Designing a minibinder against a DUF4936 family protein

The binder covers a surface of the target made of beta strands, a leucine-rich loop and a short helix at the end of the chain. The target is a DUF4936 family protein from Geobacteraceae, and the sequence used may be one domain of it. The binder is a helical miniprotein of 82 residues. Binding has not been measured, so every structure and outcome described here is a computed prediction.

Target sequence: MNWYLLTLLPDAVAAGVPARVKDDFTAAFRAAGGPRTMALFRRESEGALELFFTPECPRHAMDLLERYGATPCDAPSLLGLELLVGHNEITYYLTT

Starting binder sequence: SRDAVVLQPMIILIMIAVADLDDEEILSEVFDAIYEDYEDELSDEAKDAYDEYADLALEYVRNGKDKKELLKDLAELYDEYA

Modelled complex:
Amino acid sequence: MNWYLLTLLPDAVAAGVPARVKDDFTAAFRAAGGPRTMALFRRESEGALELFFTPECPRHAMDLLERYGATPCDAPSLLGLELLVGHNEITYYLTT
Amino acid sequence: SRDAVVLQPMIILIMIAVADLDDEEILSEVFDAIYEDYEDELSDEAKDAYDEYADLALEYVRNGKDKKELLKDLAELYDEYA
Repeated sequence: MNWYLLTLLPDAVAAGVPARVKDDFTAAFRAAGGPRTMALFRRESEGALELFFTPECPRHAMDLLERYGATPCDAPSLLGLELLVGHNEITYYLTT
Repeated sequence: SRDAVVLQPMIILIMIAVADLDDEEILSEVFDAIYEDYEDELSDEAKDAYDEYADLALEYVRNGKDKKELLKDLAELYDEYA
């Protein structure tokens, strides 16, 4: 099952791209709703910031992935990932 | 493995829930709901693995343990299974 990866170099990080990505995908995940498990993780790697997206992204999030230039990748080890955005109908209803 | 493919979204849901919640009773209900959604796709072995993940999460919450350590330990348990 393919995840998606966006690697942000230091210039993009300094320009605030990670915060914009988080905001855009938070909105996209909430708009999609439903039972899909949708998550965005971050991991630091040698001065770059890696953003990993789960495979169950809805069509609207796929458009964002394309716009940001995220590419398919193998499922990463979950070790060392920090959760930035998570959404699923079960957790949404029970937490809000 | 096939079981690992089904367990992956389930453990991510546990991670999402523990990031947002500190209440053991609410978390137990969330973990039960996750199980109900996926149980038909799980082997008996995978059901036992899920129980282990959920029990660990509830133990950390009950004892007020660090959520970063919980997420790390959950990731290690899942990686060992997969």

In the starting model, binder helix 1 lies against the target's strands, helix 2 meets the region of its terminal helix, and helix 4 rests on the loop containing target S77, L78 and L79. Each mutant is made from the best design so far, called the baseline, and is compared with it. Replacements are always in the binder.

The first mutant is I12F, and predicted binding is essentially unchanged. In helix 1, I12 sits against target W3 and F41. Phenylalanine keeps these aromatic partners and also reaches target M1, P76, L78 and L81. Nearby, however, binder Q8 leaves target W3 to hydrogen bond with the backbone of target P76, and binder L13 loses target N88. The gains and losses may cancel, and the baseline stays.

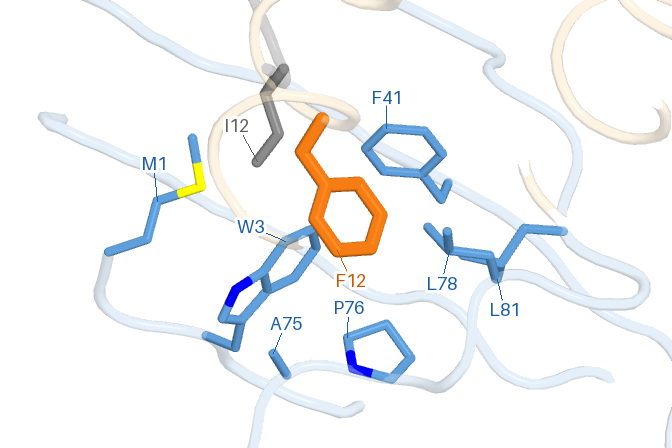
I12F near target W3, F41 and L78, with the old side chain in gray, the new one in orange and target residues in blue. Dashes in these pictures mark polar contacts in a single prediction; the discussion ignores those that don't recur across predictions.

A75M, in helix 4, is predicted to bind about as well as the baseline. Alanine already contacts target L78 and L79, and the longer methionine adds L81. A nonpolar side chain suits these leucines, but the extra reach brings no clear benefit and is not kept.

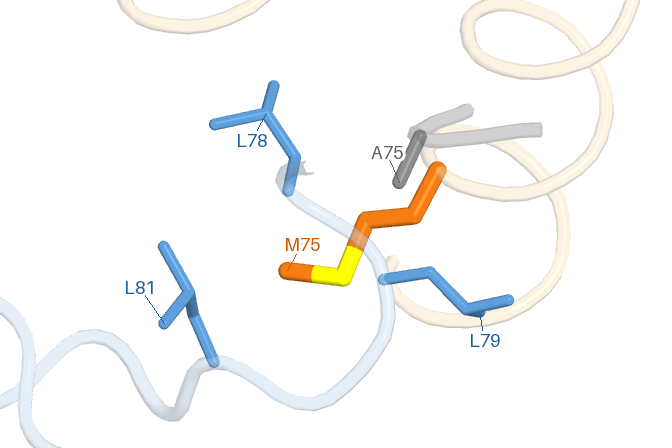
A75M beside target L78, L79 and L81.

With I16H, in helix 1, predicted binding is reduced. Isoleucine lies against target G86, where the lack of a side chain lets a nonpolar group approach the strand closely. The mutant cannot be placed reliably on the target, so its contacts are unknown. A polar, flat ring may fit this spot poorly, and I16 stays.

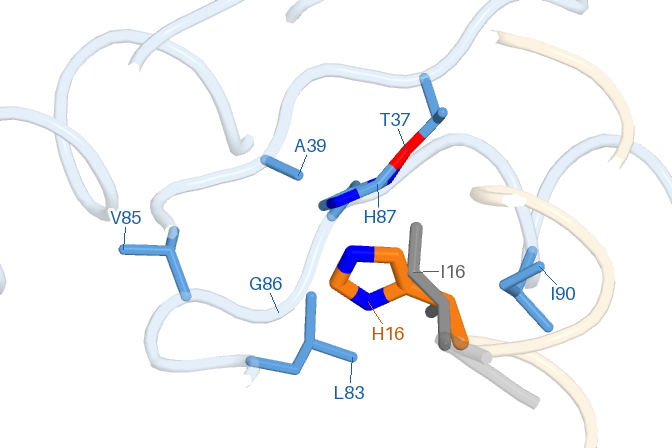
I16H with target L83, G86, H87 and I90.

D20L, further along helix 1, is expected to hurt. The aspartate has no consistent target partner in this baseline, yet with leucine the model no longer settles on a binding arrangement. The contacts do not explain why, and D20 is retained.

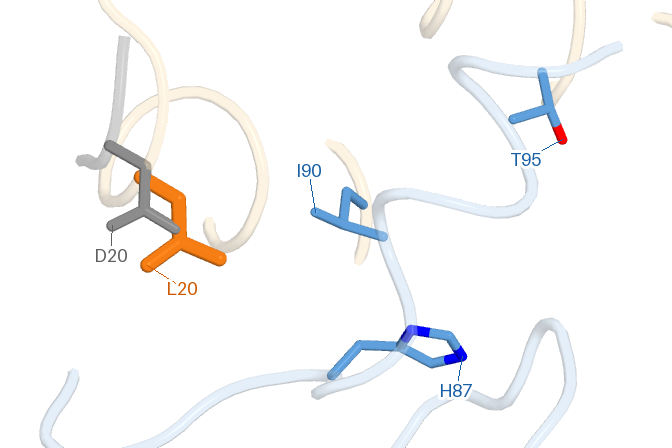
D20L near target H87, I90 and T95.

I11P puts a proline into helix 1 and is predicted to be harmless. Isoleucine only grazes target L78, and proline makes no lasting contact. Elsewhere, binder I34 meets target I90 and binder Y38 hydrogen bonds to target E56. Proline often disturbs a helix, so the tolerance is notable, but without a gain it is not carried forward.

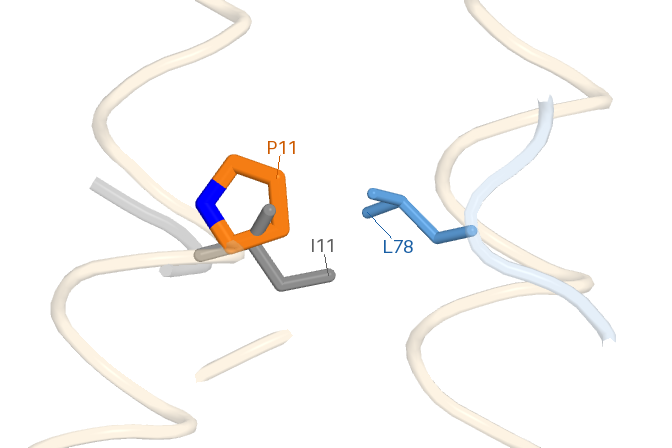
I11P beside target L78.

The helix 1 pair V5W/I12V leaves predicted binding about where it was. V5 has no regular partner, and even tryptophan merely brushes target M1. At position 12, valine keeps target F41 and exchanges target W3 for M1. Together with I12F, this suggests that position 12 accepts nonpolar side chains of several sizes. The starting design remains the baseline.

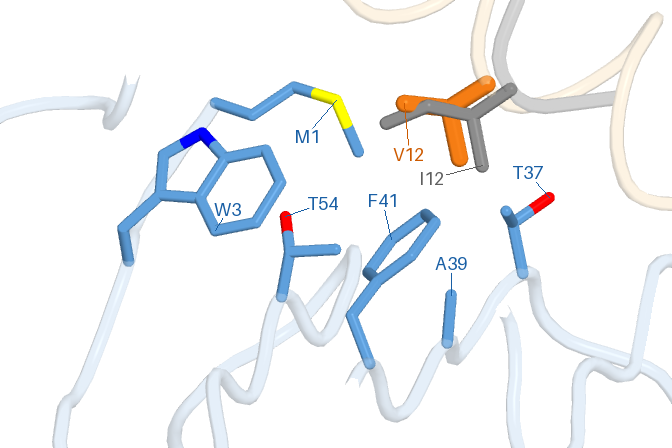
I12V among target M1, W3 and F41.

L13A, also in helix 1, is predicted to bind far more tightly. Leucine lies against target T37 and N88, both polar. Alanine keeps only the N88 contact, and binder Y38 gains a hydrogen bond to target E56. That bond also appears with I11P, without benefit, so it is unlikely to be the whole explanation. More plausibly, leucine crowds a polar patch and a small side chain lets the helix settle. This mutant becomes the baseline.

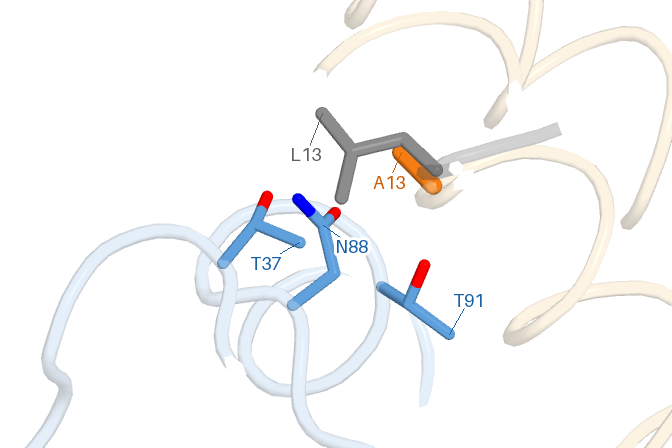
L13A with target T37, N88 and T91.

V30A/L71F changes helices 2 and 4 together, and predicted binding is improved. V30 contacts target T91 and L94, whereas alanine retains only T91. Binder L21 and I26 now reach target L94 and binder D20 meets target T95, although binder A13 loosens from target N88. L71 only skims target L83, and F71 has no persistent target contact. The smaller residue at 30 may let its neighbors close around the target's helix, but neither replacement is tested alone, so the credit belongs to the pair. Both join L13A in the baseline.

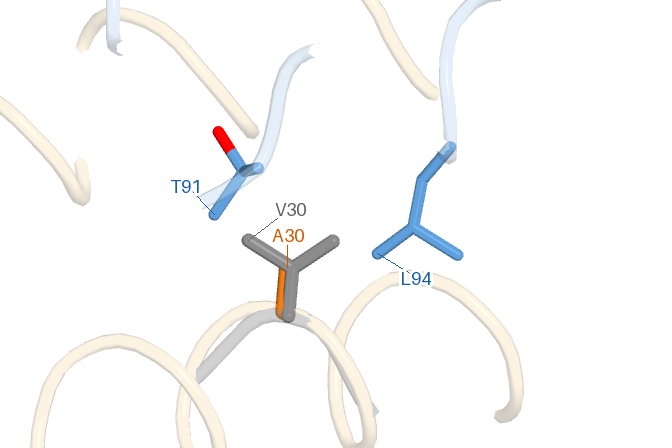
V30A beside target T91 and L94.

For E76M, in helix 4, predicted binding is unchanged. Glutamate and methionine both lean on target L79, and binder K72 now touches it too. The carbon stem of glutamate may already supply what this leucine needs, and the baseline stands.

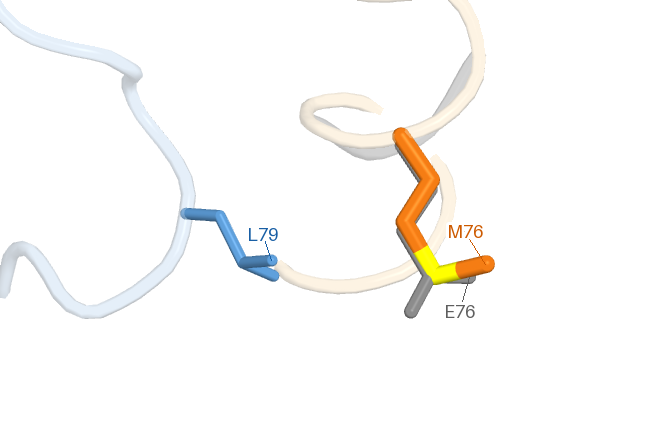
E76M beside target L79.

D20Y/I34M, spanning helices 1 and 2, is predicted to bind far more weakly. Position 20 gives up target T95, and the tyrosine instead contacts target T91 and hydrogen bonds to the backbone of target G86. Position 34 shifts from target T91 to I90. Despite some gains along helix 1, binder L21 loses target T95, binder A30 loses target T91, and the salt bridge from binder D37 to target R36 disappears. A new hydrogen bond apparently cannot pay for this disruption. The loss cannot be assigned to either replacement alone, and both are dropped.

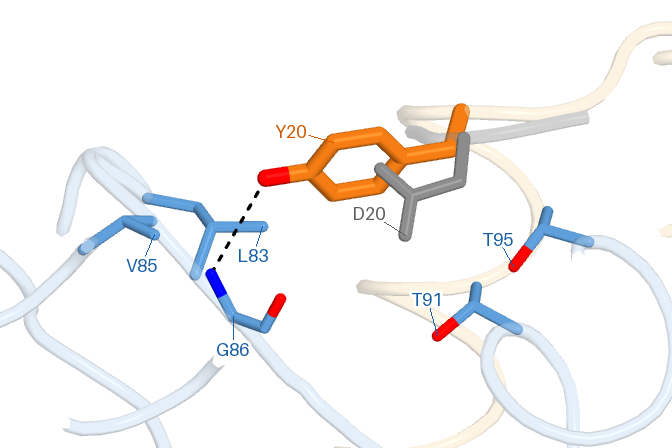
D20Y near target G86, T91 and T95.

E76K reverses a charge in helix 4 and is expected to make little difference. Lysine keeps the contact with target L79, while binder K72 joins it and binder I12 reaches target L78. Charge seems unimportant at position 76, and the glutamate stays.

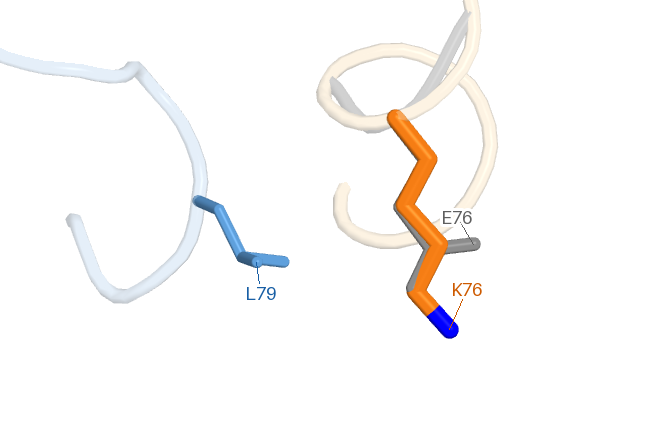
E76K beside target L79.

With A13M/I16V, both in helix 1, predicted binding is greatly reduced. Alanine has only glancing contact with target T37 and N88, while methionine presses against both, much as the original leucine does. Valine keeps the isoleucine's partners, target G86 and H87, and adds N88. Further away, binder D20 loses target T95 and binder L21 loses target L94. The result fits the idea that bulk at 13 displaces the binder, although this mutant alone cannot separate the replacements. Neither is kept.

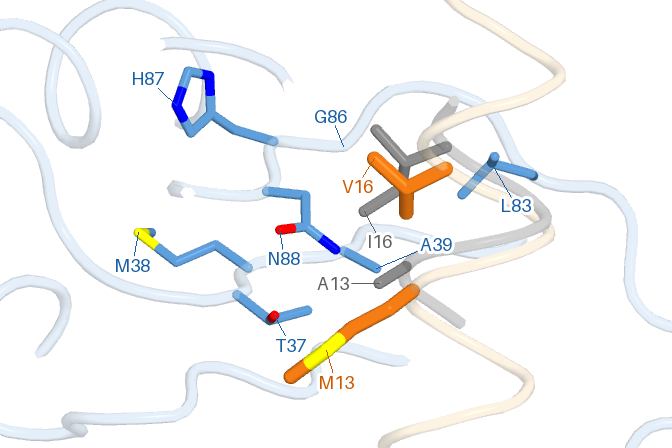
A13M and I16V with target T37, G86, H87 and N88.

E76R is predicted to be harmless, with no advantage over the baseline, which stays. Arginine rests on target L79 as glutamate does, and binder K72 again meets that leucine. Acidic, basic and nonpolar residues behave alike here, perhaps because each one tried offers a long, flexible side chain.

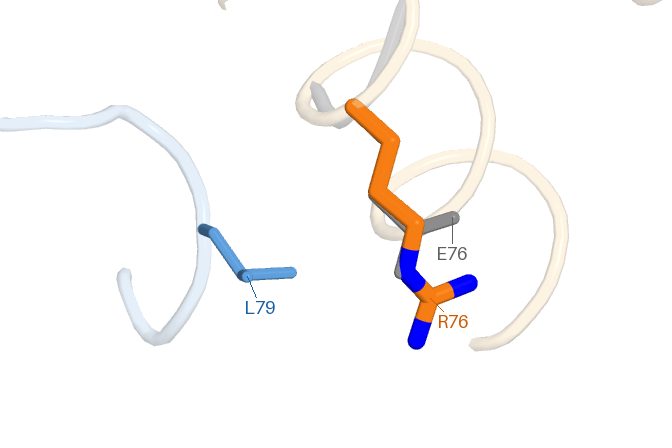
E76R beside target L79.

The helix 1 replacement Q8A is predicted to be harmful. Glutamine contacts target M1 and W3 and hydrogen bonds to W3, while alanine scarcely reaches M1. Losing both the length and the polar amide is the likely cost, and Q8 is retained.

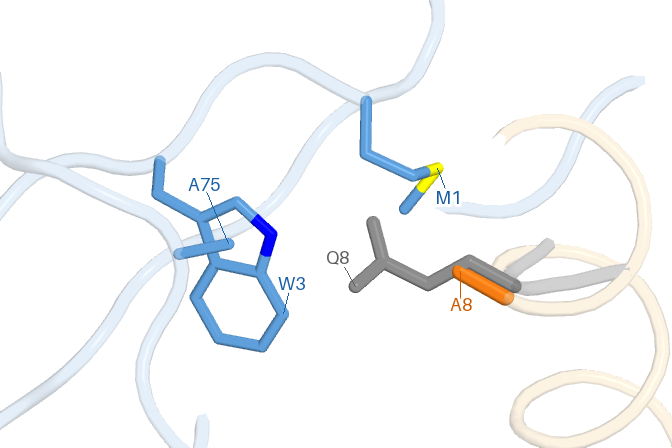
Q8A near target M1, W3 and A75.

I16V on its own is predicted to bind more weakly. Valine still covers target G86 and H87, but binder D20 loses target T95, and binder A30 and I34 lose target T91, which binder A17 now meets. The extra carbon of isoleucine may help hold the binder in position against the target's helix, so I16 stays. The loss is smaller than with A13M/I16V, suggesting that the methionine does harm of its own in that pair.

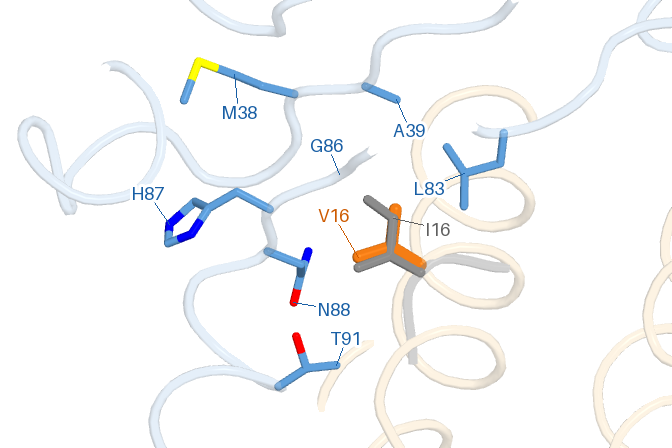
I16V with target G86, H87, N88 and T91.

D79V, in helix 4, has no clear effect on predicted binding. Aspartate hydrogen bonds to target S77, and valine trades this for a nonpolar contact with target L79. The interactions appear to be of similar worth, and the replacement is not adopted.

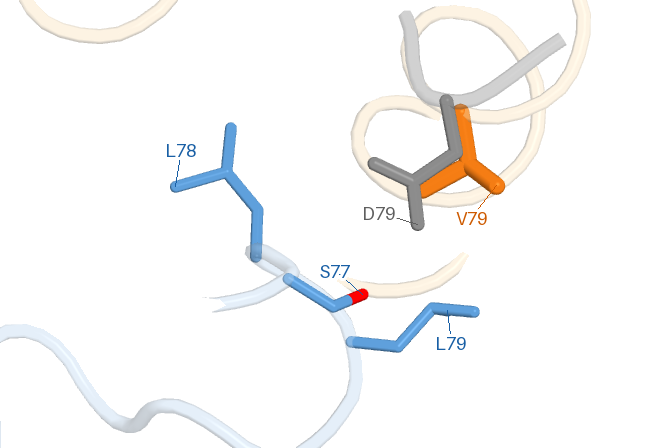
D79V beside target S77, L78 and L79.

P9E, in helix 1, is expected to help. Proline sits against target M1 and E56, whereas glutamate forms a salt bridge with target R36. Binder I12 and M15 also gain target L78, while I12 leaves target M1 and binder Q8 moves its hydrogen bond from target W3 to the backbone of target P76. Charge pairing is a plausible source of the gain, and removing a proline may also make the helix more regular. The replacement is carried forward.

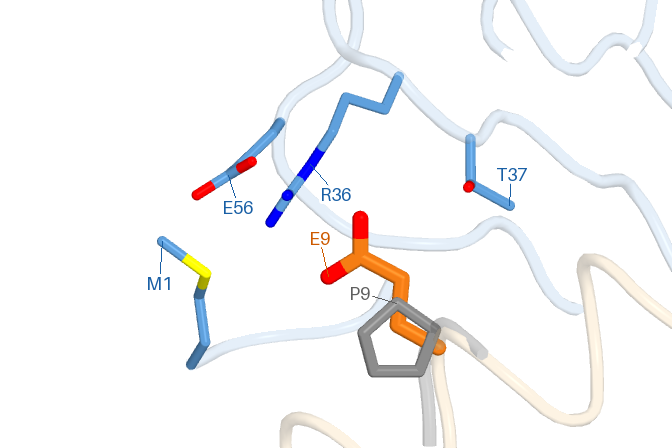
P9E with target M1, R36, T37 and E56.

The best design overall is P9E/L13A/V30A/L71F. It is predicted to bind far more tightly than the starting design, and its interface is modelled with confidence.

Final binder sequence: SRDAVVLQEMIIAIMIAVADLDDEEILSEAFDAIYEDYEDELSDEAKDAYDEYADLALEYVRNGKDKKELFKDLAELYDEYA

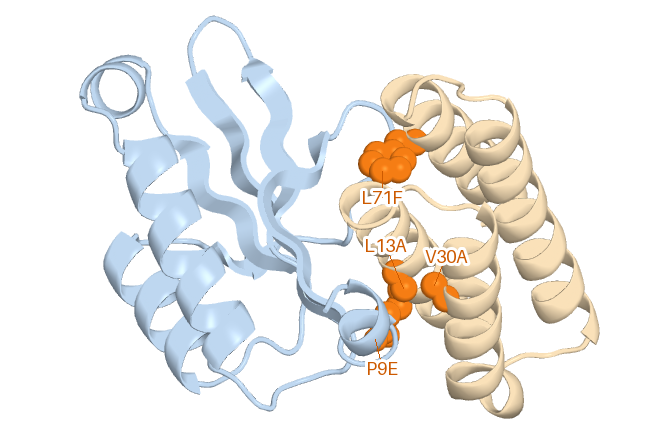
The final complex, with the target in pale blue, the binder in pale orange and the side chains that differ from the start as orange spheres.

Against this target, the predictions favor a helix fitted closely to the strands. It has a hydrogen-bonding glutamine at binder position 8, a nonpolar residue at 12 against target W3 and F41, a small alanine at 13 near target T37 and N88, and isoleucine at 16 over target G86 and H87. They also favor acidic side chains around target R36, which pairs with binder E9, D37 and E41 in the final model, although only position 9 is tested directly.

Around the target's terminal helix, the favored design uses binder D20, L21, I26, A30 and I34 to cover target T91, L94 and T95, with A30 supported only in combination with F71. Binder positions 75, 76 and 79, facing the leucine-rich loop, accept every replacement tried without a predicted gain. The changes to avoid, according to the predictions, are bulk at 13, histidine or valine at 16, alanine at 8, leucine at 20 and the D20Y/I34M pair.